# A nanobody against a GNAT family N-acetyltransferase

The target was a GNAT family N-acetyltransferase, or possibly one domain of it.

Target sequence: MNEHWQTSDWDLMDGETLLGRLTGYDVDQPRFLLRFAPTPAWEPIRPLFDAFAALRGPDPEGTAMMRVLRPIRDLGLTLVPAGGGTPLTEYILTIDGDEARLRY

Starting nanobody: QVQLVESGGGMVQPGGSLRLSCAASGFSFSNFDMSWVRRAPGKGPEWVSTISLFSGTTDYADSVKGRFTISRDNAKNTLYLQMNSLKPEDTALYYCAKINFFYPNELAYWGQGTQVTVSS

The predicted pose of the binder on its target:
Amino acid sequence: MNEHWQTSDWDLMDGETLLGRLTGYDVDQPRFLLRFAPTPAWEPIRPLFDAFAALRGPDPEGTAMMRVLRPIRDLGLTLVPAGGGTPLTEYILTIDGDEARLRY
Amino acid sequence: QVQLVESGGGMVQPGGSLRLSCAASGFSFSNFDMSWVRRAPGKGPEWVSTISLFSGTTDYADSVKGRFTISRDNAKNTLYLQMNSLKPEDTALYYCAKINFFYPNELAYWGQGTQVTVSS
């Protein structure tokens, strides 16, 4: 829809702690492309996402992906829409530096 | 072993409907985007539709928009394609495809396909 990239801004939250802000800038279906602006609270978590971003194929059964994704999911991080609305708890997010890609 | 088994094809008259299913096994289905791809006689593969892993987004080729609906049931490891208002141009072998988001956007695995034939 004509407004969806502007409404795809998210706060990445660990409970009530802001880890960083995601600003959508493009869509490459099914992926939302975003810039990531971290807070200092991000640094202890960053290594888990770096490991996810470093995955290389082939991984036809998804075993390598699940091995790195499970620790991230166990954190229970939520994506809170900047414009309000229901937080996402089911998604895949990659963050590599200031680049993020989101699928949900 | 990744397995994708399509079913639900058949012969139908123009204007008719069919519902295709794809049973998936051998991978973590809920963590992958899924697509339908079709191949008409004498032609190469044509992308039909994609659905994201938690159904948050769907997308369709212009030729099928408004007529086809993609859906999935992650609890049943099953992908669906509801095809309405079928046309002779929709005649093709329809494949379920597993997409690998982390490696360049390309179809990695296909099933055997299910034949859809639309003719009088």

Every structure and every effect on binding described here came from computation rather than experiment.

## CDR1 and CDR2 against target helices and strands

The first mutant carried N31->L in CDR1, where the asparagine had rested against target M65 and hydrogen-bonded to target R73. The N31->L variant showed better predicted binding and became the incumbent, the design on which further mutations were made. Leucine gave up the hydrogen bond and lay against target G62, M65 and M66, while binder F32 shifted from target M65 toward E61. A compact nonpolar side chain probably suited this methionine-rich surface better than an amide did.

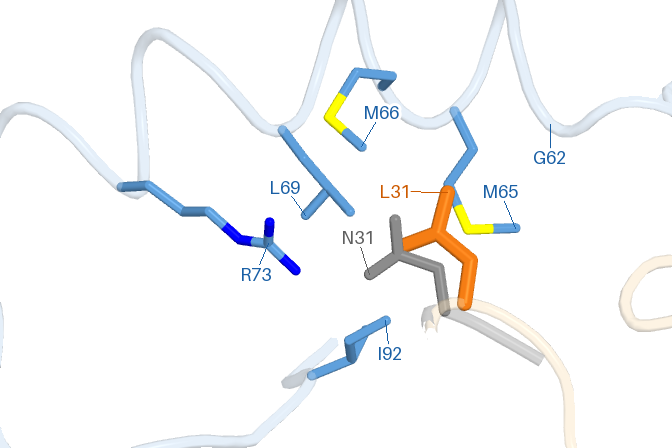
N31->L, with the old side chain in gray, the new one in orange, and target residues including G62, M65, M66 and R73 in blue. Here and below, any dashes link polar atoms that lie close in one sampled model; the text goes by what most predictions agree on, which may be fewer bonds.

In CDR2, L53 touched target I92, R103 and Y104. A change was made here: L53->P. The predicted outcome for binding was a large improvement, and this mutant, carrying both L31 and P53, became the incumbent. Proline kept target I92 and R103 but let go of Y104. Binder L31 and F54 now also reached target I92, and binder F102 reached target R101. Proline is small and restricts the backbone, so it may have shaped the loop in a way that let its neighbours settle closer.

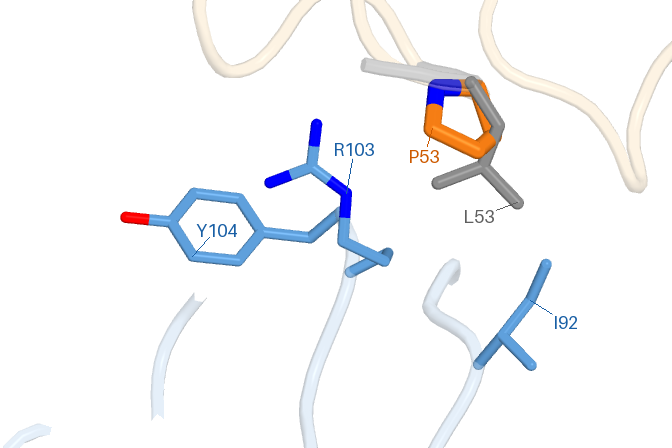
L53->P beside target I92, R103 and Y104.

## CDR3 near target R31, and CDR1 near the methionines

F101 in CDR3 lay against target R31 and R103, and the next mutant put aspartate there. Note on F101->D: predicted binding went down sharply. Aspartate touched target P30, made a backbone hydrogen bond to R31 and formed a salt bridge with R103, and further hydrogen bonds appeared elsewhere. An aromatic face against the arginines was probably worth more than these polar contacts, which require a charged group to shed water.

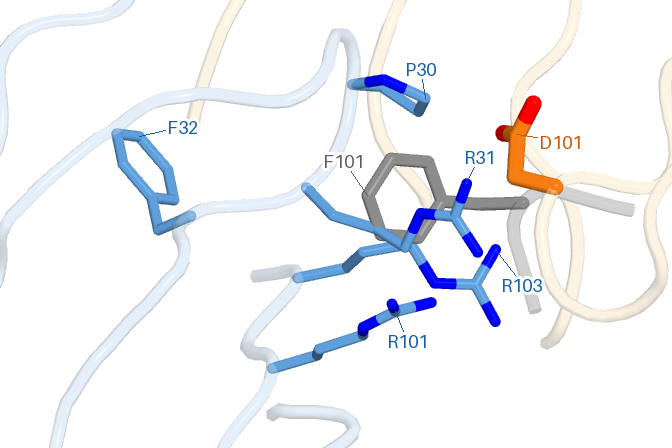
F101->D with target P30, R31 and R103.

Back in CDR1, the incumbent's L31 contacted target G62, M66 and I92. When L31->W was put into the binder, predicted affinity for the target fell steeply. The mutant could not be placed reliably, so its contacts were unknown. The indole may simply have been too bulky for the space that leucine filled.

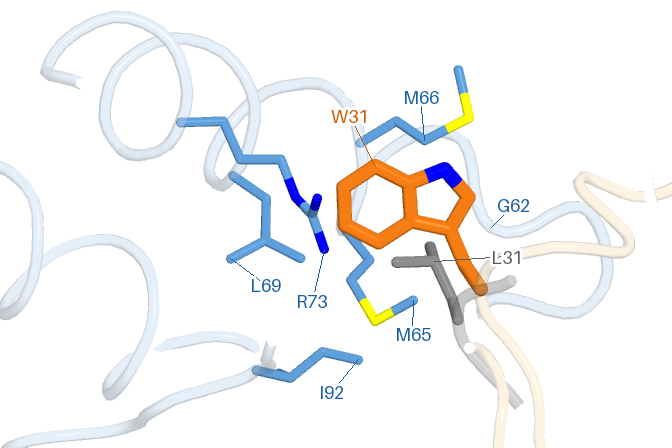
L31->W among target G62, M65, M66 and I92.

F101->Y added a hydroxyl to the CDR3 ring that rested on target R31 and R103. Bearing this substitution, the binder was predicted to bind much less strongly. Tyrosine touched target P30 and R31, with a backbone hydrogen bond to the latter, but left R103, and binder F102 lost target R101. Aromatic character alone was apparently insufficient, perhaps because the hydroxyl forced the ring to sit differently.

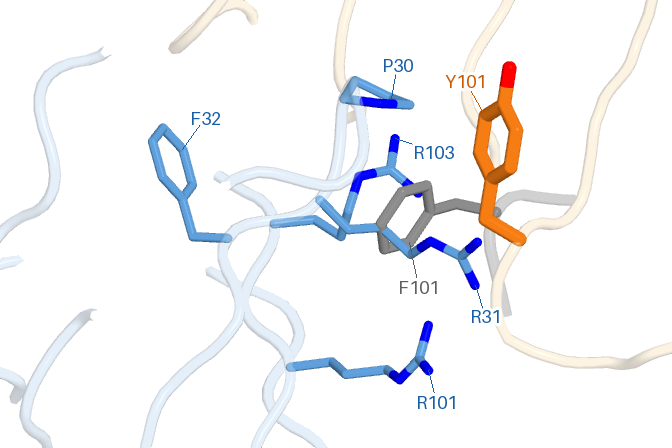
F101->Y near target P30, R31, R101 and R103.

L31->M offered a longer, unbranched side chain where CDR1 met target G62, M66 and I92. Scoring it suggested much poorer binding. Methionine reached target M65, M66, L69 and I92, and binder F32 regained target M65, so the contacts did not explain the decline. One possibility was that leucine's branched shape fitted better and had less flexibility to lose.

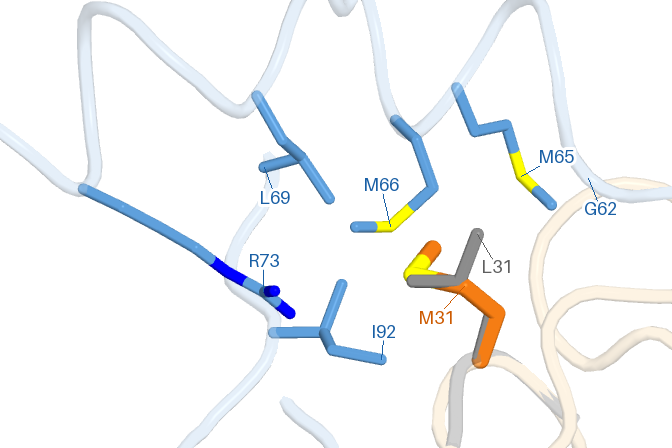
L31->M with target M65, M66, L69 and I92.

## Around the target strands

T57 in CDR2 leaned on target F32, and T57->D replaced it with a charged residue. The variant showed far poorer predicted binding. No dependable bound arrangement emerged, but a carboxylate would plausibly be a poor neighbour for a phenyl ring, against which threonine can rest a methyl group.

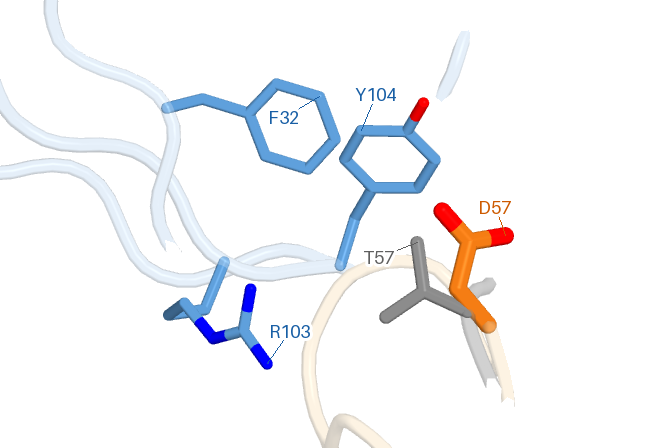
T57->D laid onto the earlier design's pose, with target F32, R103 and Y104.

F102 in CDR3 spanned target M65, I92, T94, R101 and R103. The change made to the binder was F102->L, and the computed outcome for binding was a large decline. Leucine touched only target F52 and M65. Binder L31 also lost target I92, and binder Y103 lost target M65. The broad ring seemed to bridge helix and strands in a way that leucine could not.

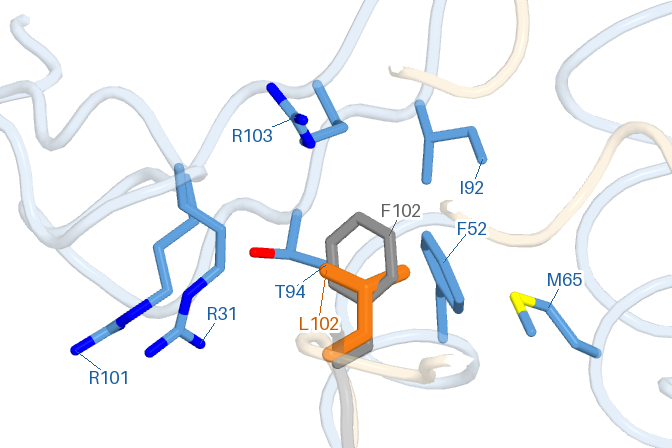
F102->L amid target F52, M65, I92, T94, R101 and R103.

D33 in CDR1 formed a salt bridge with target R103, and the next mutant had leucine in its place. Note on D33->L: predicted binding dropped a long way. The modelled complex was too uncertain to interpret, but leucine cannot pair with a charge, which made loss of the salt bridge the likely cause.

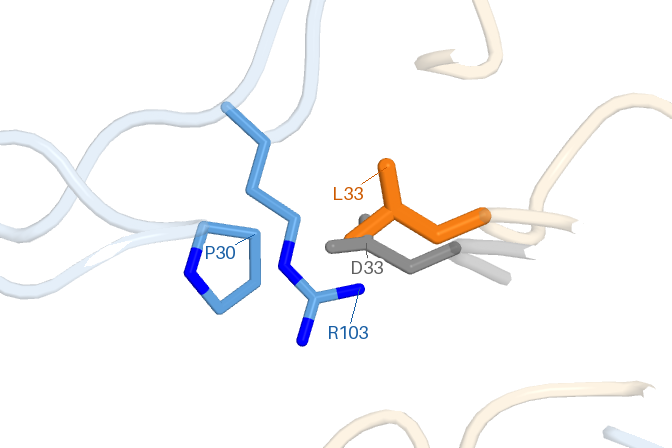
D33->L beside target P30 and R103.

## The target loop around P60 and the adjoining helix

The binder's own F32, in CDR1, lay over target E61 and G62. When F32->R was introduced, predicted affinity fell greatly. Arginine might in principle have paired with the glutamate, but no trustworthy placement was found to support that. A flat ring against this glycine-containing stretch probably mattered more than a complementary charge.

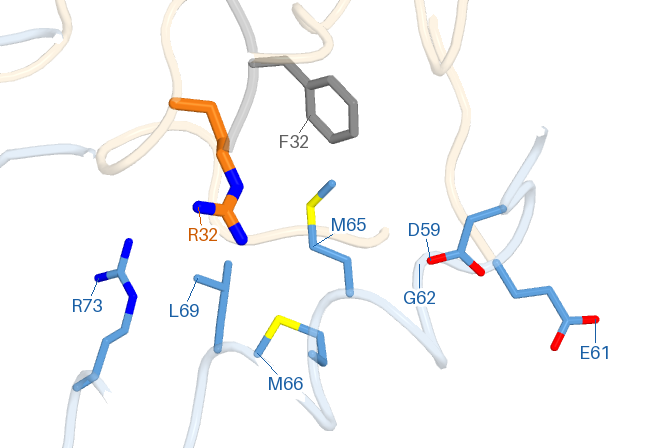
Binder F32->R with target D59, E61, G62 and M65.

K98 in CDR3 touched target P60 and hydrogen-bonded to its backbone. Bearing the K98->W substitution, the binder was expected to bind far less strongly. Its position on the target was left unresolved. A rigid indole was unlikely to reproduce the slender reach of lysine toward a backbone carbonyl.

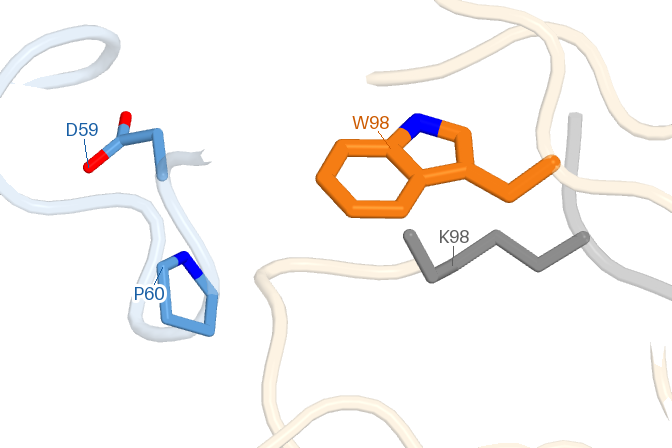
K98->W next to target D59 and P60.

G26 in CDR1 only grazed target E61. Scoring G26->S suggested essentially unchanged binding, and the incumbent kept its glycine. Serine stayed just as marginal to target E61, although binder S28 picked up a contact with target M66. The position seemed too peripheral for a small side chain to matter.

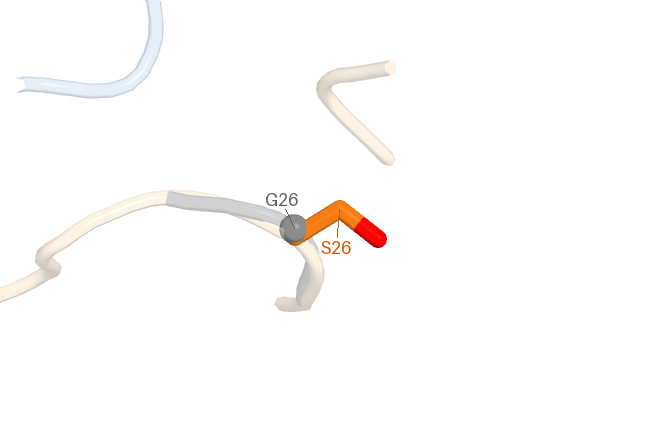
G26->S, with no target residue near enough to be drawn.

L31->D placed a charge where the CDR1 leucine had met target G62, M66 and I92. This variant showed much poorer predicted binding. Aspartate kept target M66 and formed a salt bridge with R73, and CDR3 gained hydrogen bonds. However, binder S28 and S52 lost their hydrogen bonds to target E61 and Y104, respectively, and binder P53 left target I92. The ion pair probably could not compensate for the disturbed fit. Taken together, the mutants at position 31 pointed to a need for both leucine's shape and its nonpolar character.

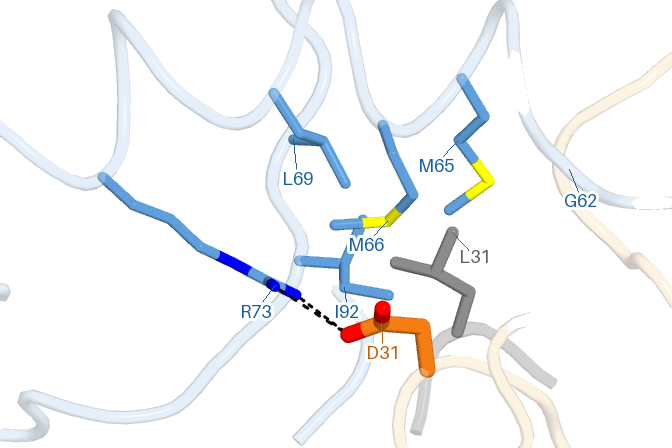
L31->D with target G62, M66, R73 and I92.

## CDR2 at the target's chain ends

S52 in CDR2 hydrogen-bonded to the backbone of target Y104. It was changed by the mutation S52->R, and the predicted outcome for binding was a steep decline. No convincing complex was obtained. Arginine was probably too long to keep such a close-range bond and may have been repelled by nearby target R103.

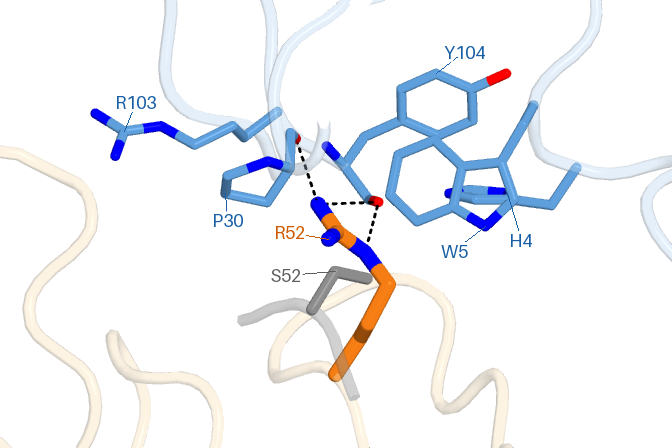
S52->R near target W5, P30, R103 and Y104.

The next mutant put leucine at CDR2 position 57, where threonine touched target F32. Note on T57->L: computed binding went down markedly. Leucine kept target F32 and added H4 and W5, while binder D59 gained packing and a hydrogen bond with target W5. These contacts left the result unexplained. Since aspartate had also fared badly, threonine's small, branched shape may have been what counted.

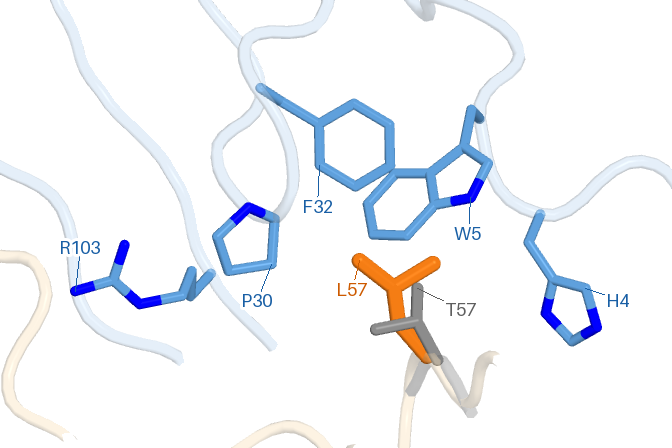
T57->L with target H4, W5 and F32.

## CDR3 along target P58 to P60

E106 in CDR3 ran alongside target P58, D59 and P60 and hydrogen-bonded to the backbone of that aspartate. When E106->Q was put into the binder, predicted affinity fell sharply. Despite its similar size, glutamine held no persistent contact with the target. Binder F101 also came off target R103, although binder T57 and F101 gained hydrogen bonds. The carboxylate was probably a better acceptor for the target backbone than the neutral amide.

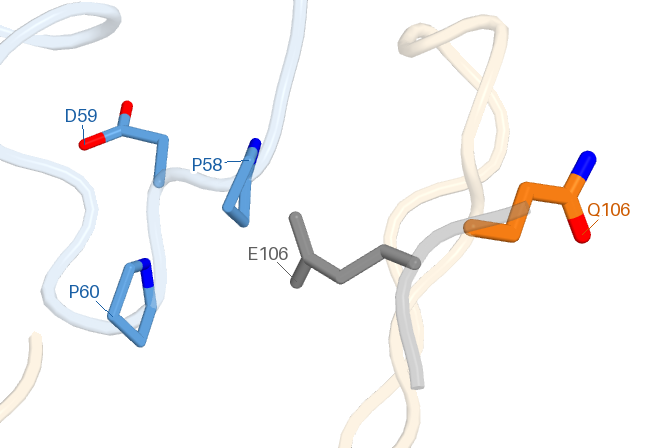
E106->Q beside target P58, D59 and P60.

## The interface as a whole

The best design carried N31->L and L53->P and was predicted to bind far better than the starting nanobody. Its interface was modelled with moderate confidence.

Final nanobody: QVQLVESGGGMVQPGGSLRLSCAASGFSFSLFDMSWVRRAPGKGPEWVSTISPFSGTTDYADSVKGRFTISRDNAKNTLYLQMNSLKPEDTALYYCAKINFFYPNELAYWGQGTQVTVSS

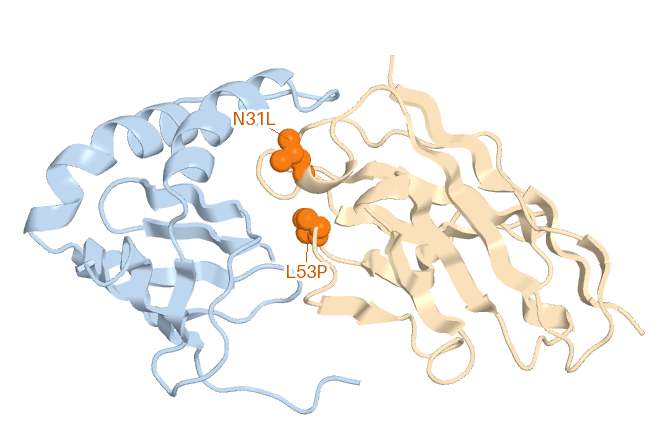
The whole final complex, with the target in pale blue, the binder in pale orange, and the side chains from N31->L and L53->P as orange spheres.

The predictions favored closely fitted nonpolar side chains on the binder: leucine at 31 between target M66 and I92, and proline at 53 against target I92 and R103. They also favored phenylalanine at binder positions 32, 101 and 102, lying respectively on the target's E61 and G62, against its arginines, and between its helix and strands.

Among the binder's polar residues, they favored acidic D33 for target R103, small S52 for the target Y104 backbone, and charged K98 and E106 for the backbone of the target's P60 loop. Threonine was preferred at 57, beside target F32, while peripheral position 26 tolerated serine.

The changes to avoid, by these predictions, were added bulk at binder positions 31, 52, 57 or 98, new charges at packing positions, and removal of the existing charged anchors. Even the conservative F101->Y, F102->L and E106->Q were costly, and a new salt bridge or a wider contact surface did not by itself mean better predicted binding.